Interviewer: What surface does this 66-residue minibinder cover?

Designer: A mostly helical face of a DUF4259 domain-containing protein from Corynebacterium, where acidic side chains surround a hydrophobic patch. All structures and binding outcomes here are computed, not measured.

Interviewer: The target sequence is: MSTWDDTVFADENNVDFLVECDELDERDLVRALQDACTVALNHATPGDADHTTGLCAATVAAIWAGAPFTSAEVADDHPLIRSHIGACPDSFQEVALQVLDGHLDATGEDAPDGLETYVEALS

The starting binder, our first template, is: SSKLERFQDALAKIAKKRGELGEKFMKVYYAFRSGELDLAFFMIKARKYAKQDEEIKRALEEYLRQ

Predicted structure:
């Protein structure tokens, strides 16, 4: 049974996005993650790659805000996942909550295990 | 900057001429032009769409070359 973090980080589009983010400095990293969430909210449709990438970015925000995660190999491959634990910027946390809460509402009972925990971490 | 302005102008011409440029990329492009999105994120998206569109690829290559 897949957990939310395993599901979202295994997506090929999201792997590609994380590779791009690995090359960014701290300022650009935070902004790129926040902007991925903004696109998911305002300019993408559920199911689109841009929406899926917003889910990935919002999940990183939740981990920074303290959510437990099981994707240790992904976090080892992409140090950004652990780089700001305990220090999620407020504006990033706010937009990430909207992304994950909206997704939880849309998926209902079909949501992978753990998604609600990530939403709670951003709350 | 004139470098960024030339890139933006090239993309605007592509959108006008093709009519078939993906709705998804153009939404991201206009969000970037309006200041909603930062250049760091827009460049990630531009590189992604350049894999799928030769005119976007050439515009991006010209921008990076200058």
């Amino acid at each position: 049974m897949s957990t939310w973090d395993d599901t979202v980080f295994a997506d090929e589009n999201n792997v590609d996005f994380l590779v791009e983010c690995d090359e960014l400095d701290e300022r650009d990293l935070v902004r790129a993650l926040q902007d991925a969430c903004t696109v998911a909210l305002n300019h993408a449709t559920p199911g689109d790659a841009d929406h899926t990438t917003g889910l990935c970015a919002a999940t990183v925000a939740a981990i920074w805000a303290g959510a437990p995660f099981t994707s240790a190999e992904v976090a080892d491959d992409h140090p950004l996942i652990r780089s700001h634990i305990g220090a999620c910027p407020d504006s990033f946390q706010e937009v990430a909550l909207q992304v994950l809460d909206g997704h939880l509402d849309a998926t209902g009972e079909d949501a992978p295990d753990g998604l609600e925990t990530y939403v709670e971490a951003l709350s | 900057s004139s470098k960024l302005e030339r890139f933006q102008d090239a993309l605007a011409k592509i959108a006008k001429k093709r009519g078939e440029l993906g709705e998804k990329f153009m939404k991201v492009y206009y969000a970037f032009r309006s200041g909603e999105l930062d250049l760091a994120f827009f460049m990630i998206k531009a590189r992604k769409y350049a894999k799928q569109d030769e005119e976007i690829k050439r515009a991006l290559e010209e921008y990076l070359r200058q």

What happens with K24Y, G35W and Y49N?

Designer: Binder K24 forms a salt bridge with target D48, G35 grazes target R31, and Y49 hydrogen-bonds to target D50. The mutations are predicted to be very damaging. No reliable binding arrangement emerges; lost polar contacts or a crowded loop could be responsible.

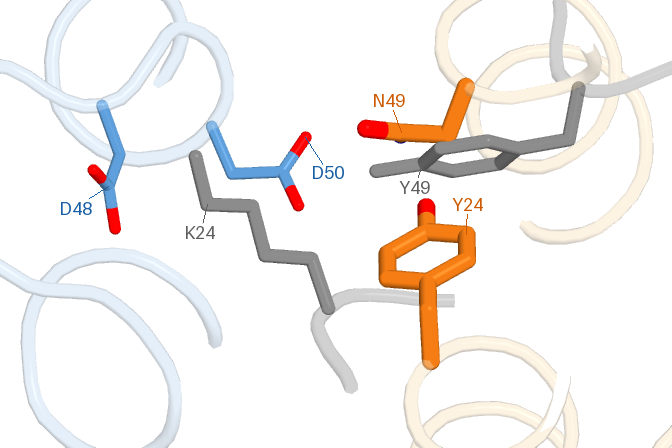
K24Y and Y49N overlaid on the template pose near target D48 and D50, with old side chains gray, new ones orange and target residues blue. Throughout, dashed lines are the polar contacts of just the one model drawn; some don't hold up in repeat predictions, and the text doesn't count them.

Interviewer: And A12E with K45Q?

Designer: A12 has no lasting target contact, while K45 pairs with target D50. Predicted affinity is higher, and this becomes the template. Q45 hydrogen-bonds to D50 and binder K48 takes over the salt bridge, though binder L37 loses target T38. That rearrangement may help, but E12, still off the interface, could also contribute.

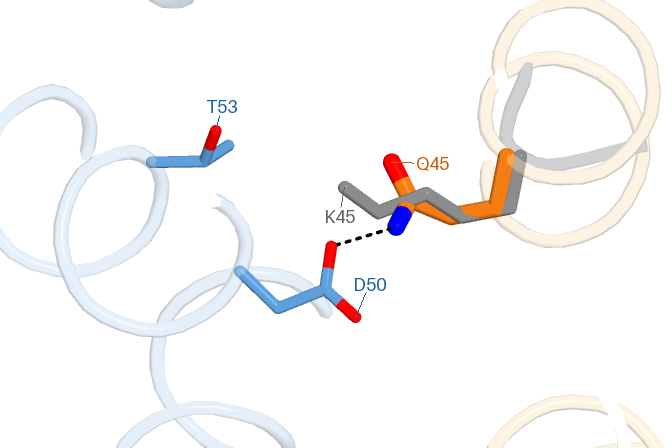
K45Q beside target D50 and T53.

Interviewer: What about I44H and R47Q?

Designer: In binder helix 3, I44 rests against target F17 and E20, and R47 forms a salt bridge with that glutamate. Computed binding drops sharply. The binder's placement becomes uncertain, plausibly because hydrophobic packing and a charge pair go together.

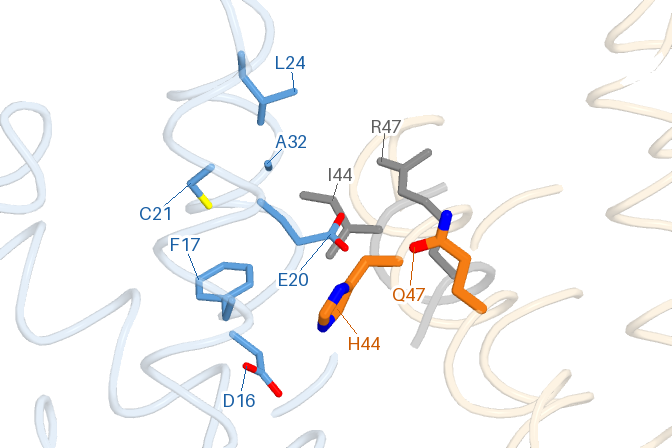
I44H and R47Q near target F17 and E20.

Interviewer: How do F41Y and Y49L fare?

Designer: F41 sits among target F17, A32, D35, A36 and V39, and Y49 bonds to target D50. The pair is predicted to be advantageous and is carried forward. Y41 keeps the same neighbors, L49 leaves the interface, and binder D38 gains a salt bridge with target R31. Some hydrogen bonds disappear, so the contacts offer no simple explanation.

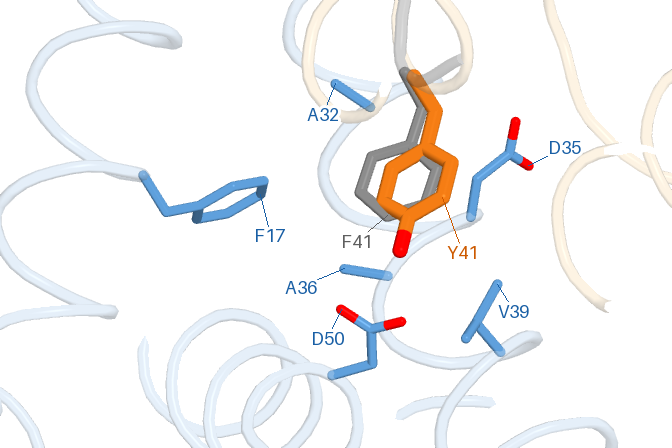
F41Y among target F17, A32, D35, A36 and V39.

Interviewer: What do E36N, A40N and I44N do?

Designer: Binder loop residue E36 touches target T38 and hydrogen-bonds to target N42 and H43. A40 meets target D28, and I44 covers target F17 and E20. The modelled interaction gets much weaker, with no dependable pose. Asparagine may be too short at 36 or too polar at 40 or 44.

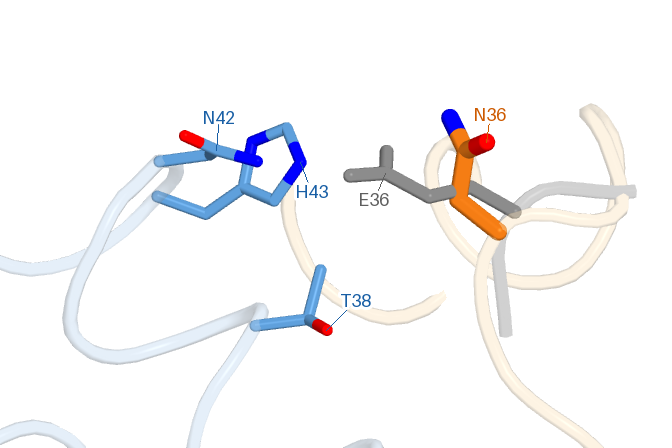
E36N overlaid on the template pose near target T38, N42 and H43.

Interviewer: And M26L, Y29L and Y41F?

Designer: M26 and Y29, in helix 2, make no persistent target contact; Y41 occupies the hydrophobic patch. Computed binding goes up, giving a new template. F41 touches the same residues, and binder Q45 regains its bond to target D50. The leucines stay off the interface and might help the fold, but no mutation can be credited alone.

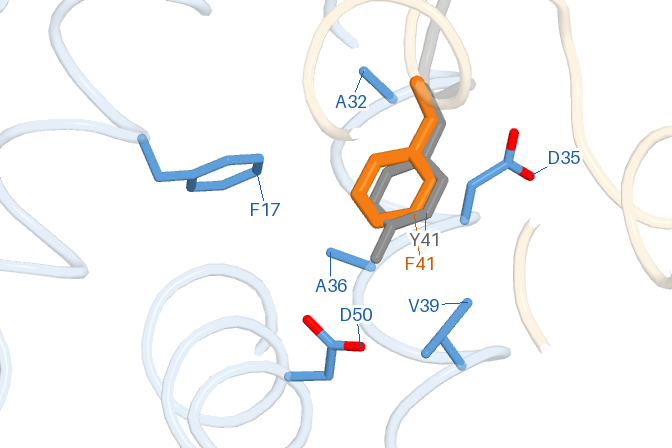
Y41F among target F17, A32, D35, A36 and V39.

Interviewer: What follows from K27R, A40G and F41D?

Designer: K27 leans on target H43, A40 on target D28, and F41 on the patch. Predicted affinity is far lower, and the complex cannot be modelled confidently. Swapping an aromatic ring for a negative charge near target D35 is the likeliest cause, though glycine may also loosen helix 3.

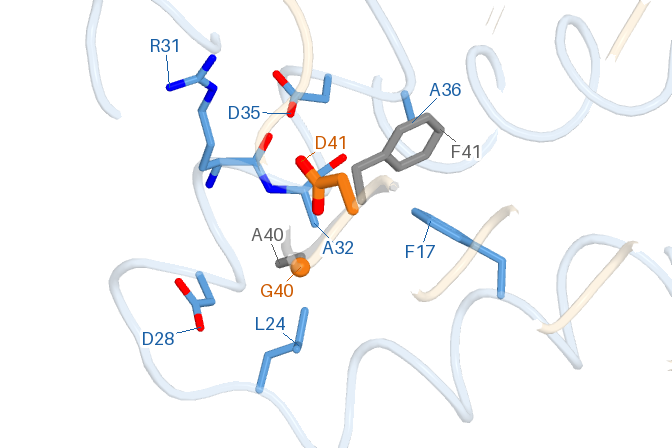
F41D and A40G overlaid on the template pose near target F17, D28, A32 and D35.

Interviewer: How about D38S with K57R?

Designer: D38 touches target R31, makes a backbone hydrogen bond with target D35, and lies near the like-charged target D28. K57 is off the interface. The mutations are predicted to be tolerated, and the template stays. S38 keeps both contacts and adds a hydrogen bond to D35, apparently without net benefit.

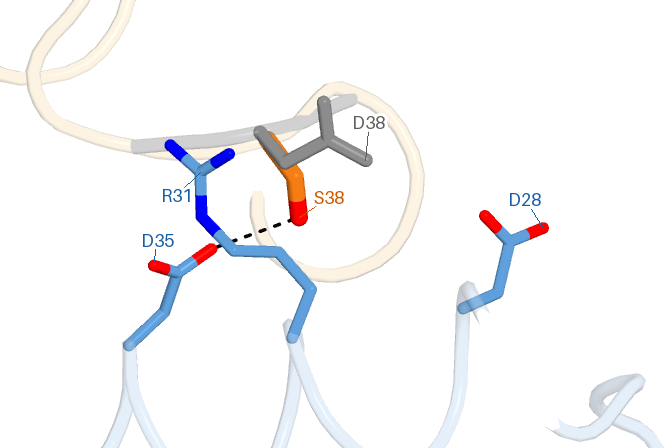
D38S beside target D28, R31 and D35.

Interviewer: And D9E, K27R and K51R?

Designer: Only K27 has a steady partner, target H43. Computed binding is essentially unchanged, so none is kept. R27 preserves that packing, and R51 reaches target E20. This salt bridge may add little because binder R47 already pairs with E20.

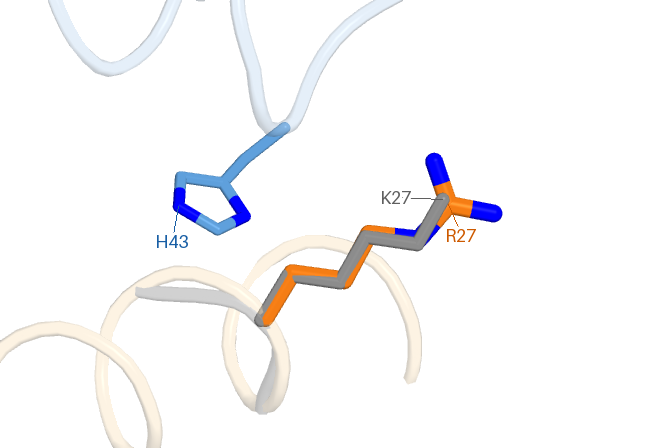
K27R against target H43.

Interviewer: What about E36R with F41Y?

Designer: E36 bonds to target N42 and H43, with a backbone bond to target R31, while F41 fills the patch. This design is predicted to be severely damaging to binding, and yields no trustworthy pose. Since an earlier template accommodates Y41, suspicion falls on the longer, oppositely charged R36.

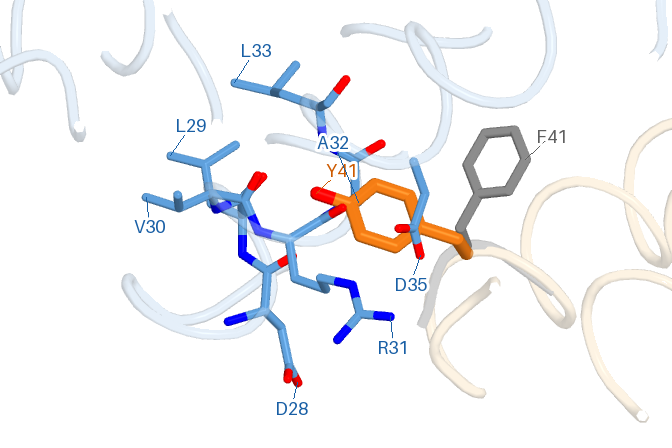
F41Y overlaid on the template pose near target R31, A32 and D35.

Interviewer: What comes of D38Y, L49Y and L64E?

Designer: D38 contacts target R31 and D35, whereas neither leucine engages the target. Predicted affinity holds about level, and the template remains. Y38 keeps both contacts and Y49 bonds to target D50, but binder K48 loses a hydrogen bond to target N13. Gain and loss may cancel.

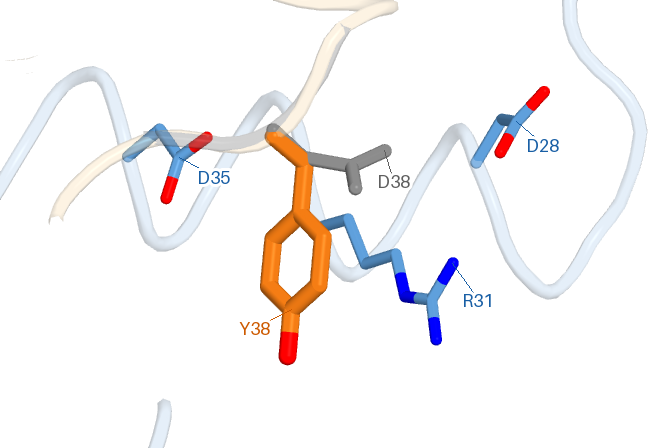
D38Y beside target D28, R31 and D35.

Interviewer: And D38Q with F41W?

Designer: D38 lies against target R31, and F41's neighbors include target A32. Computed binding goes down steeply. Q38 retains the loop contacts, but W41 trades A32 for target T53, and binder K24 and K27 lose their packing. The larger ring probably shifts the binder off its seat.

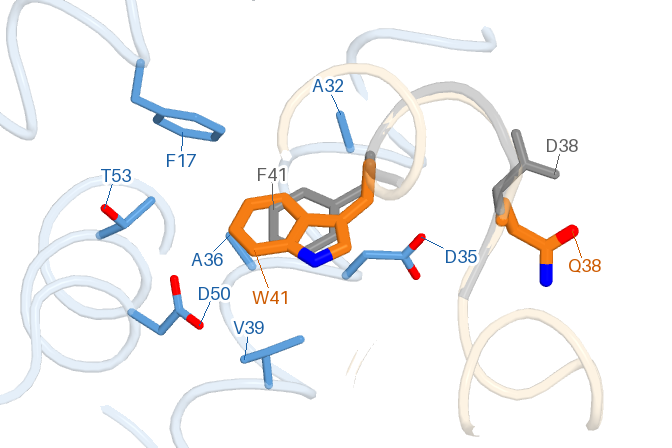
F41W and D38Q with target F17, A32, D35, V39 and T53.

Interviewer: How do K24I and E36Y compare with the template?

Designer: K24 pairs with target D48, and E36 bonds to target R31, N42 and H43. The modelled interaction gets weaker. I24 only brushes target D48 and D50, and Y36 scarcely reaches target D35, suggesting that bulk cannot replace those polar contacts.

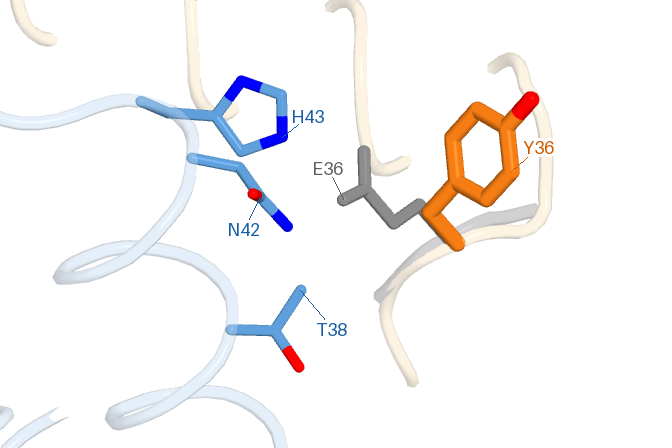
E36Y near target T38, N42 and H43.

Interviewer: What about E36Q and F41D?

Designer: E36 holds target N42 and H43, and F41 covers the patch around target F17. Predicted affinity is much lower. The binder adopts a different pose, with Q36 disengaged and D41 near the like-charged target E20. Losing the aromatic anchor probably drives the move, although Q36 may contribute.

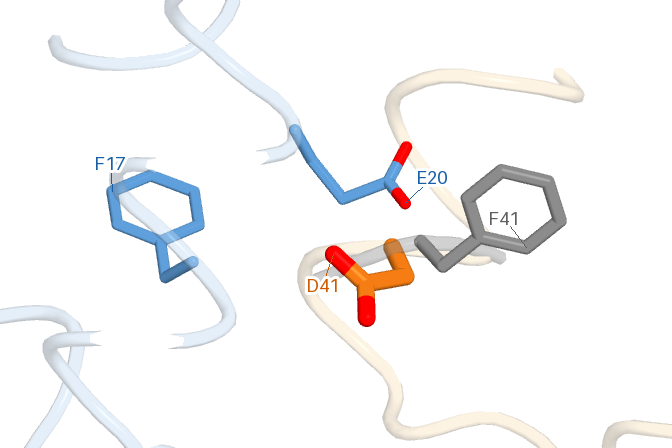
F41D near target F17 and E20, with the template overlaid on the new pose.

Interviewer: And L49Y with A50G?

Designer: Neither helix 3 residue consistently touches the target. Both mutations together are predicted to be tolerated, without replacing the template. The new residues also lack steady partners, which may explain the indifference.

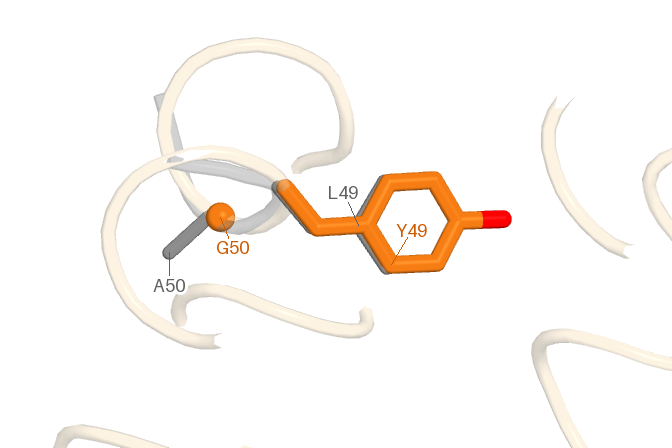
L49Y and A50G, with no target residue close enough to draw.

Interviewer: What do K13E and K27R do?

Designer: K13, in helix 1, is off the interface, and K27 rests on target H43. The modelled interaction stays about as strong, so the template stands. E13 finds no partner and R27 still meets H43, suggesting either long side chain serves there.

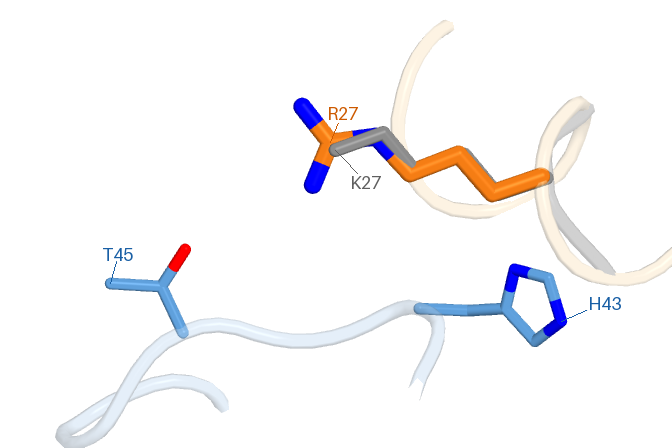
K27R near target H43 and T45.

Interviewer: Which design ranks highest overall?

Designer: The one carrying A12E, M26L, Y29L, K45Q and Y49L. Its interface is confidently modelled, and its computed binding is far better than the start's.

Its sequence is: SSKLERFQDALEKIAKKRGELGEKFLKVLYAFRSGELDLAFFMIQARKLAKQDEEIKRALEEYLRQ

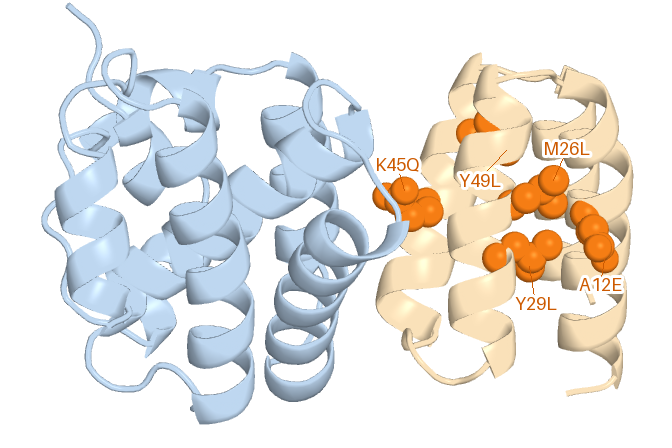
The final complex, with the target pale blue, the binder pale orange and side chains differing from the start as orange spheres.

Interviewer: So what does this target want from a binder?

Designer: The predictions favor phenylalanine at binder position 41 on the hydrophobic patch, with tyrosine also accommodated, and a nonpolar I44 beside target F17. They favor E36 for hydrogen bonds to target N42 and H43. Around the rim, binder K24, R47 and K48 complement target D48, E20 and D50, with binder Q45 also bonding to D50. Position 27 accepts lysine or arginine, and 38 and 49 allow some variety. Designs with aspartate or tryptophan at 41, polar residues at 44, or replacements for E36 or K24 all have lower predicted affinity, so those choices are best avoided, although each appears only alongside other mutations.